The target was adenylate kinase from Acidobacteriota: MNGLVLFGSPGSGKGTQAKLLEQCLRIPHVSTGDMLRAKGAAAGSVVVATMEAGALVSDEVVNQMVEDRLSREDAARGFILDGYPRTRAQAEHLCCWFDQRGIRELVIHLSVDYNVIIARLTGRRQCPVCGSLYNIVSQPPRVDELCDRDGQRLVVRDDDRESVIRERLDAYERQTRPVLDYLNAAGRRVYSVDASQGSPEEVFQKIRQALETHDRKENVG

The starting design was a 64-residue minibinder: MTLRELFKALQTADEKEKYRLMKEIFNRYMNDPDEGDDIFILAQEYDVSLVDIIEYVQYVDANQ

The site was rich in basic target residues, including Lys14, Arg37, Lys39, Arg86, Arg157 and Arg168, with acidic spots at Asp159 and Glu167 and nonpolar surface around Leu36, Met51 and Ala171. The binder reached it with its N-terminus and four helices. All structures and outcomes here came from prediction, and binding was never measured. Each mutant was made from the working design, the best so far, and compared with it. Edited residues always belong to the binder.

The first mutant combined Ile41 to Val, Asp52 to Trp and Ile54 to Ser. Ile41, in helix 3, lay against the target's Ala171, Tyr172 and Gln175, while the other two, in helix 4, only grazed the target. Predicted affinity decreased. Val41 no longer reached the target's Tyr172, Trp52 found no lasting partner, and Ser54 hydrogen-bonded to the backbone of the target's Leu36. Reduced nonpolar contact may have contributed.

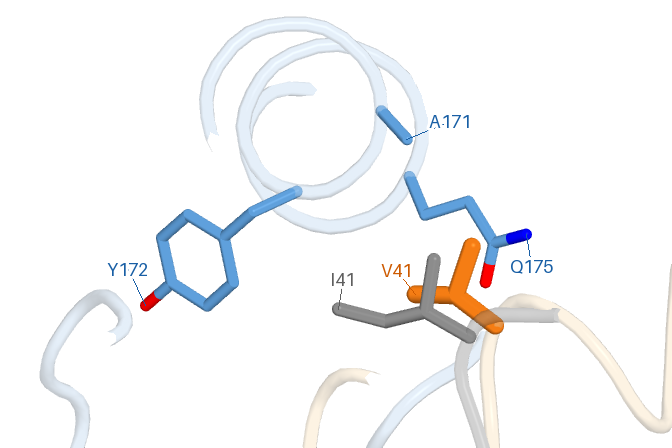
Ile41 to Val beside target Ala171, Tyr172 and Gln175, with the old side chain gray, the new one orange and target residues blue. In every panel, a dashed line is a polar contact in that particular model; a bond that most other predictions lack is treated as absent in the text.

Asp38 to Glu lengthened a helix 3 side chain that rested against the target's Arg168 and formed a salt bridge with it. This mutant scored below the working design. Glu38 kept both interactions, while the binder's Thr2 and Gln58 lost some packing. The local contacts did not explain the drop, though the extra methylene may have fitted less comfortably.

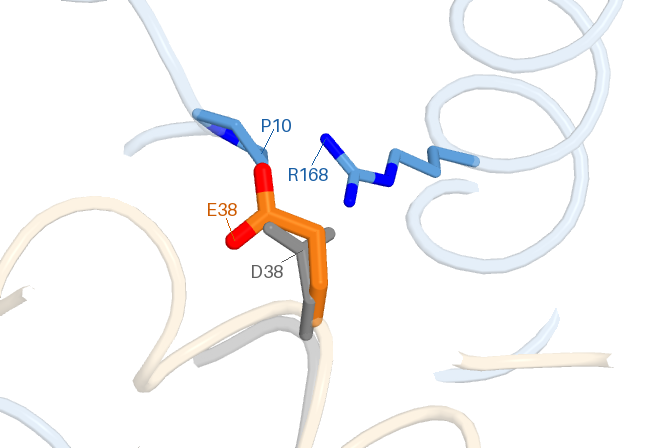
Asp38 to Glu, with target Pro10 and Arg168.

Next came Phe40 to Leu, Leu50 to Ile and Glu55 to Asp. Phe40 touched the target's Leu36 and Arg86, Leu50 brushed its Leu36, and Glu55 lay along its Val47 and paired with its Lys39. The combination was predicted to stabilize the complex and became the working design. Leu40 retained the Arg86 contact, Ile50 had no consistent partner, and Asp55 kept the salt bridge while hydrogen-bonding to the target's Thr50. The binder's Ile41 also gained the target's Pro10 and Arg168, suggesting that helix 3 had settled more closely.

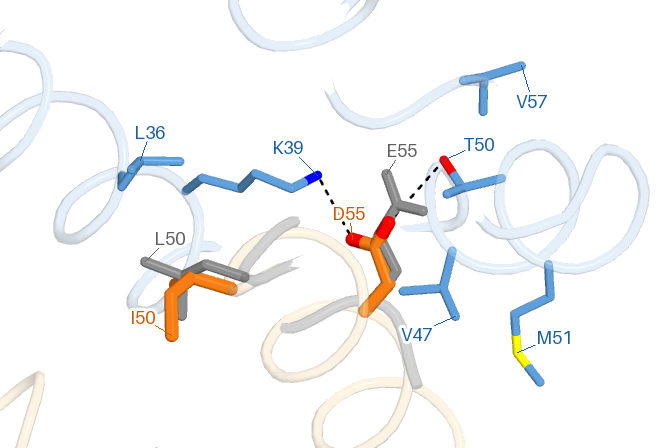
Glu55 to Asp and Leu50 to Ile, with target Leu36, Lys39, Val47 and Thr50.

Leu3 to Tyr, Tyr29 to Lys and Tyr59 to Arg were then tried together. Leu3 contacted the target's Asp159, and Tyr59 its Val48 and Met51. Tyr29, in helix 2, covered the target's Leu36 and Arg37 and hydrogen-bonded to its Gly33 backbone. Predicted affinity decreased sharply, and the binder could not be placed reliably. Adding positive charges to a binder facing a basic site was a plausible cause, especially beside the target's Arg37.

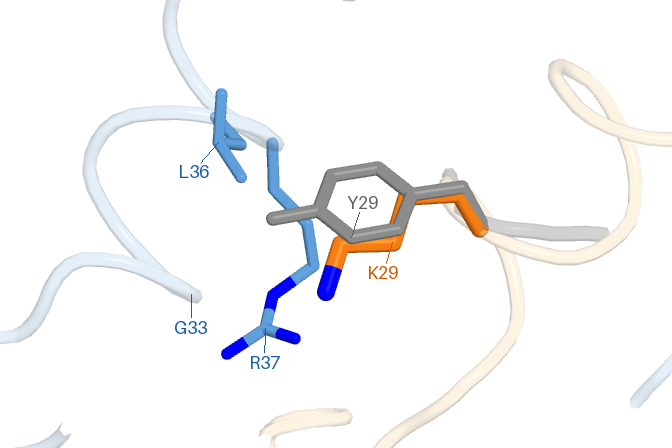
Tyr29 to Lys, with target Gly33, Leu36 and Arg37.

Tyr29 to Leu, made alone, changed the same residue over the target's Gly33, Leu36 and Arg37. It was predicted to be harmless but brought no clear gain, so it was not kept. Leu29 lost the Gly33 hydrogen bond, still covered the other two residues, and made a backbone hydrogen bond to Arg37. An aliphatic side chain apparently sufficed here.

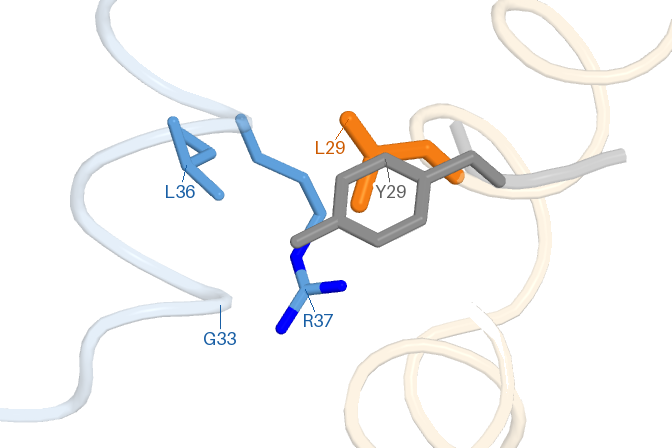
Tyr29 to Leu, with target Gly33, Leu36 and Arg37.

Another mutant joined Thr2 to Asn, Met30 to Leu and Asp34 to Asn. Thr2 sat against the target's Asp158 and Asp159, Met30 spanned its Arg37, Gly40 and Ala41, and the binder's Asp34 just reached its Arg124. The set was predicted to impair binding severely, leaving no trustworthy arrangement to inspect. Altered packing or the lost negative charge could have been responsible.

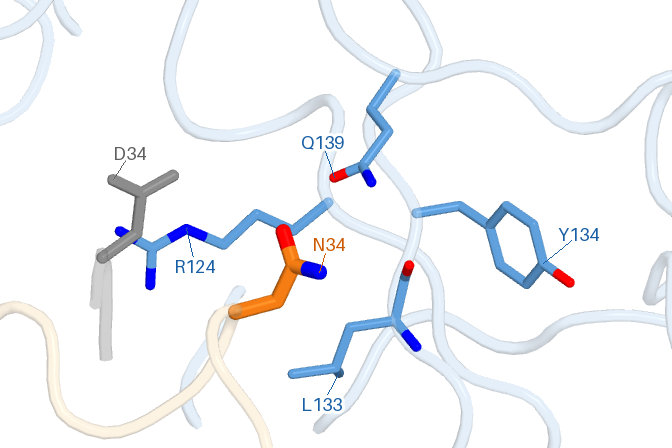
Asp34 to Asn, overlaid on the working design's pose, with target Arg124, Leu133, Tyr134 and Gln139.

Asp32 to Arg, Asp34 to Gln and Tyr56 to Thr involved peripheral positions. Neither Asp32 nor Tyr56 held a persistent contact, and Asp34 only skimmed the target's Arg124. The mutant scored far below the working design, with its placement uncertain. Direct contacts offered little explanation, but removing two acids and adding an arginine may have weakened the overall attraction to the basic site.

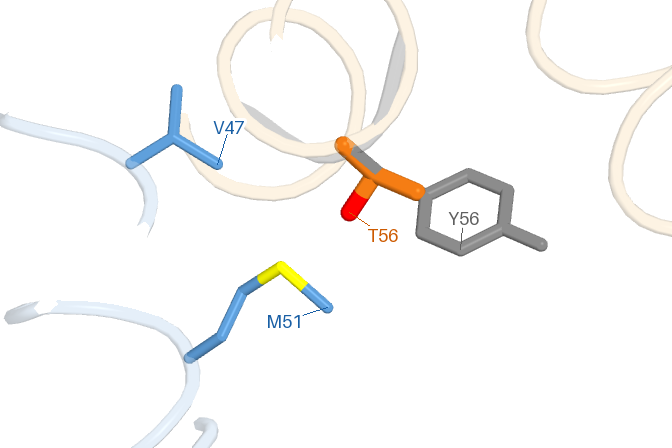
Tyr56 to Thr, overlaid on the working design's pose, with target Val47 and Met51.

Leu3 to Arg, Met30 to Trp and Ile41 to His followed. Leu3 met the target's Asp159, Met30 lay across its Arg37, Gly40 and Ala41, and Ile41 nestled among its Pro10, Arg168, Ala171 and Tyr172. These edits were predicted to destabilize the complex greatly. The binder shifted: Arg3 paired with the target's Asp159 but approached its Arg168, Trp30 kept only Arg37, and His41 moved to the target's Arg86 and Gln175. The new salt bridge probably could not offset the lost packing.

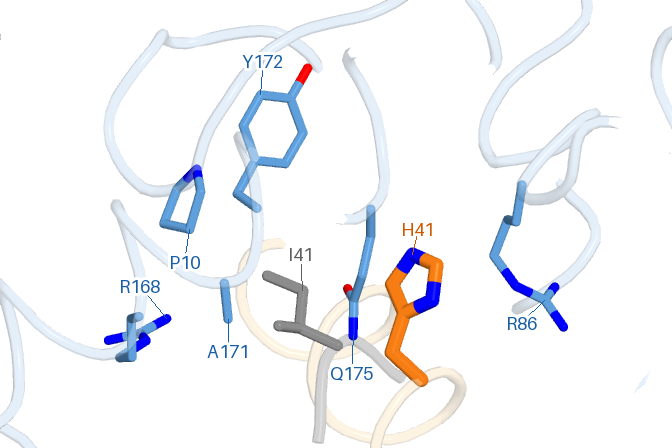
Ile41 to His, with target Pro10, Arg86, Arg168, Ala171, Tyr172 and Gln175.

The next edits were Glu35 to Gln, Leu40 to Phe and Asp55 to Ser. Glu35 paired with the target's Arg157 but sat near its acidic Asp159, Leu40 touched its Arg86, and Asp55 bonded to its Lys39 and Thr50. Predicted affinity was essentially unchanged, and the working design stayed. Gln35 hydrogen-bonded to the target's Asp159, Phe40 regained its Leu36, and Ser55 touched its Val47. Relieved repulsion and fresh contacts may have balanced the lost salt bridges.

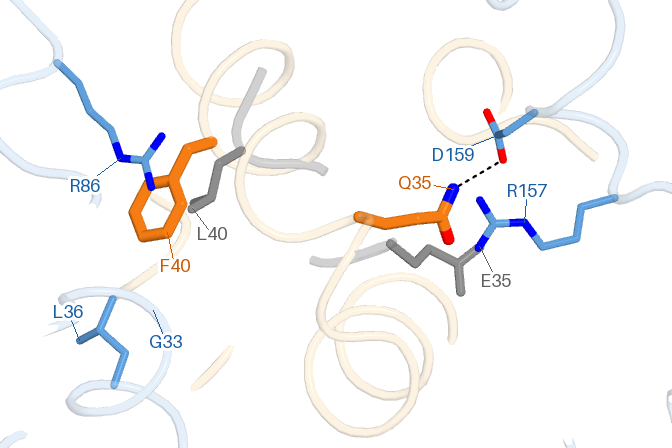
Leu40 to Phe and Glu35 to Gln, with target Leu36, Arg86, Arg157 and Asp159.

Gly36 to Asp, Gln44 to Ile and Gln58 to Asn were tested as a group. Gly36 scarcely met the target's Arg37, Gln44 touched its Gln175 and hydrogen-bonded to its Arg86 backbone, and Gln58 bonded to the backbone of its Lys39 and Gly40. The group was predicted to improve binding and was carried forward. Asp36 formed a salt bridge with the target's Arg37, despite lying near the target's Asp34. Ile44 fitted against the target's Arg86, Thr87 and Gln175, and Asn58 kept the Gly40 bond while reaching the target's Ala43. Both charge pairing and packing may have helped, though their shares could not be separated.

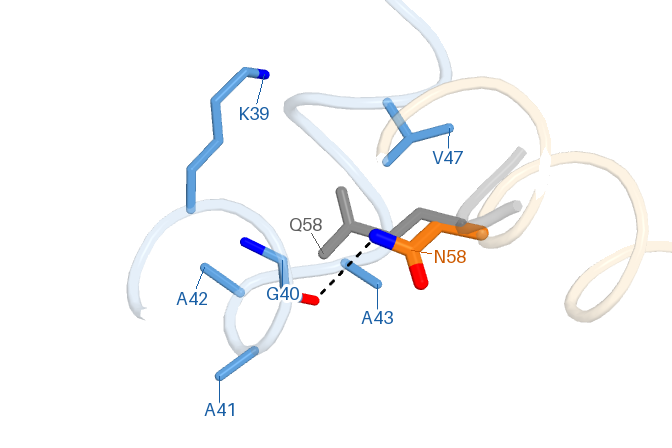
Gln58 to Asn, with target Lys39, Gly40 and Ala43.

Tyr29 to Leu was tried again in this new background, where the tyrosine contacted the target's Gly33, Leu36 and Arg37. This time it was predicted to be helpful, and it joined the working design. Leu29 kept the Leu36 packing and the backbone bond to Arg37, while the binder's Phe26, Val51 and Ile54 gained the target's Gly40, Val61 and Lys39, respectively. With the binder's Asp36 now engaging Arg37, a smaller neighbor perhaps allowed closer seating. An edit's predicted value can depend on its surroundings.

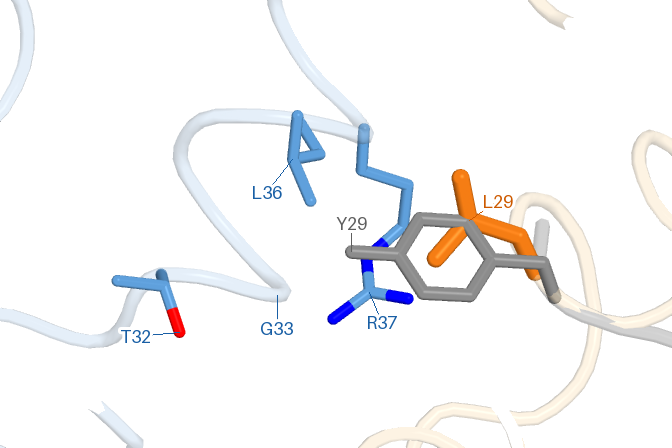
Tyr29 to Leu, with target Thr32, Gly33, Leu36 and Arg37.

Ile50 to Pro altered a residue at the start of helix 4 that leaned on the target's Leu36. The mutant scored level with the working design and was set aside. Pro50 preserved that contact, and it was probably tolerated because a helix's first turn accommodates proline well.

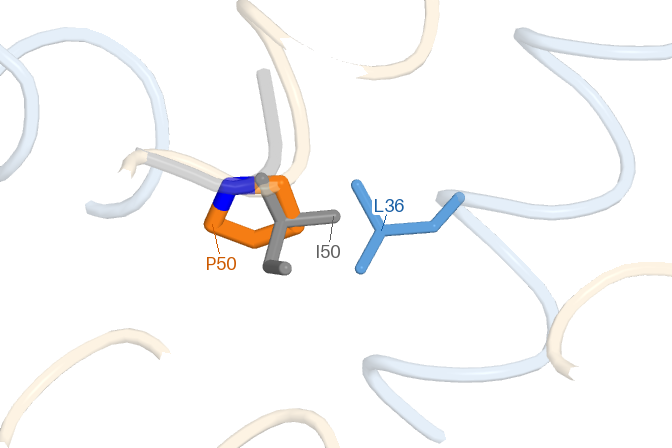
Ile50 to Pro, with target Leu36.

Glu17 to Leu changed a helix 2 position with no regular target partner. Predicted affinity held steady, and the edit was not adopted. Leu17 also stayed clear of the target, which likely accounted for the lack of effect.

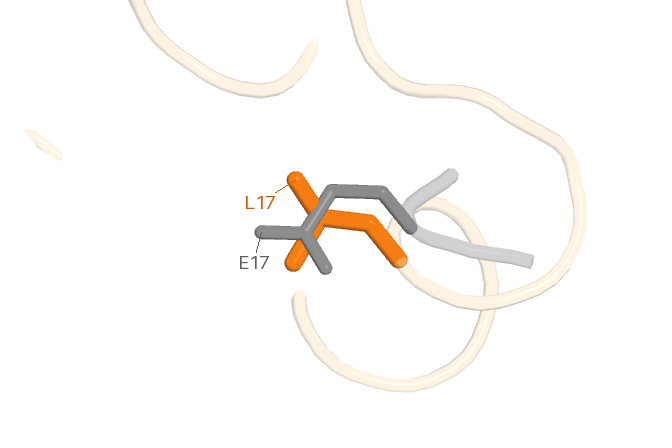
Glu17 to Leu, with no target residue near enough to draw.

Ser49 to Asn, Ile50 to Phe and Asp55 to Arg came together. Ser49 brushed the target's Ser58, Ile50 rested on its Leu36, and Asp55 paired with its Lys39. The set was predicted to be harmless, though without benefit, and was not retained. Asn49 met Ser58 more fully, Phe50 only grazed Leu36, and Arg55 placed a positive charge beside Lys39. As with serine at position 55, the result suggested that this salt bridge was dispensable.

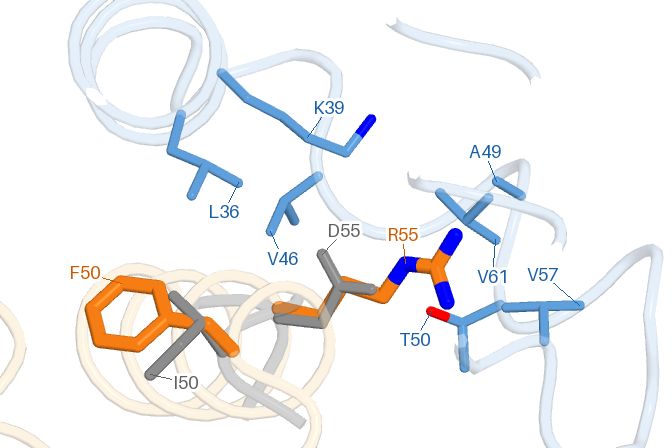
Asp55 to Arg and Ile50 to Phe, with target Leu36, Lys39 and Thr50.

A further mutant carried Arg4 to Lys, Asp36 to Trp and Asn58 to Gln. Arg4 paired with the target's Glu167, Asp36 with its Arg37, and Asn58 contacted its Gly40 and Ala43. It was predicted to impair binding and was dropped. Lys4 kept its salt bridge, and Gln58 traded the Ala43 contact for a backbone bond to the target's Lys39. Trp36 spread over the target's Ser31, Thr32, Gly33, Asp82 and Gly83 but gave up the Arg37 pairing, which may have mattered more than the added surface.

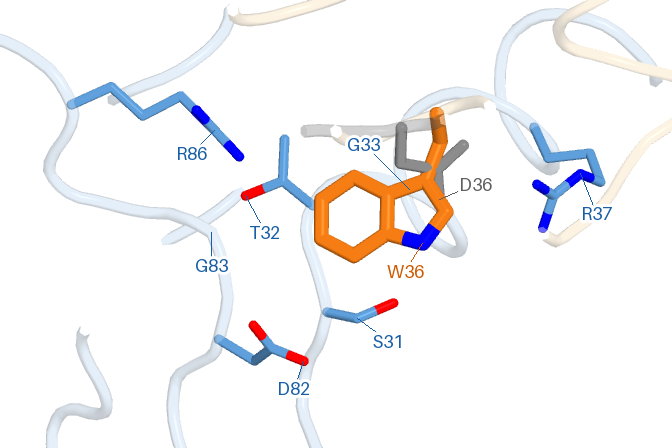
Asp36 to Trp, with target Ser31, Thr32, Gly33, Arg37, Asp82 and Gly83.

The best design overall carried Tyr29 to Leu, Gly36 to Asp, Phe40 to Leu, Gln44 to Ile, Leu50 to Ile, Glu55 to Asp and Gln58 to Asn. It scored far above the start, with a confidently predicted interface: MTLRELFKALQTADEKEKYRLMKEIFNRLMNDPDEDDDILILAIEYDVSIVDIIDYVNYVDANQ

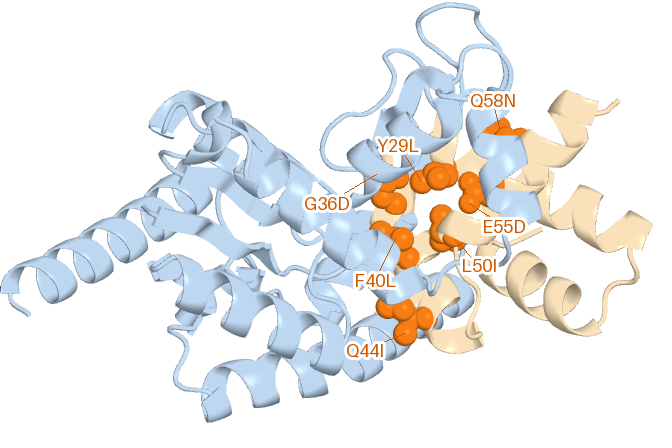
The whole final complex, with the target pale blue, the binder pale orange and side chains that differ from the start as orange spheres.

For this target, the predictions favored an acidic helix 3, with the binder's Asp36 facing the target's Arg37, Asp37 facing its Lys14 and Arg86, and Asp38 facing its Arg168. Around these charges, they favored moderate-sized nonpolar binder residues: Leu29 on the target's Leu36, Met30 across its Arg37, Gly40 and Ala41, Ile41 against its Ala171 and Tyr172, and Ile44 beside its Arg86 and Thr87. The binder's N-terminus held the target's Asp158, Asp159 and Glu167, and a short amide at binder position 58 suited the target's Gly40 backbone. Binder positions 17, 50 and 55 were permissive.

The predictions argued against lengthening the binder's Asp38. More tentatively, since these edits came in groups, they disfavored stripping the acids at binder positions 32 and 34, putting lysine at 29 or tryptophan at 30 or 36, and replacing Ile41 with a smaller or polar residue.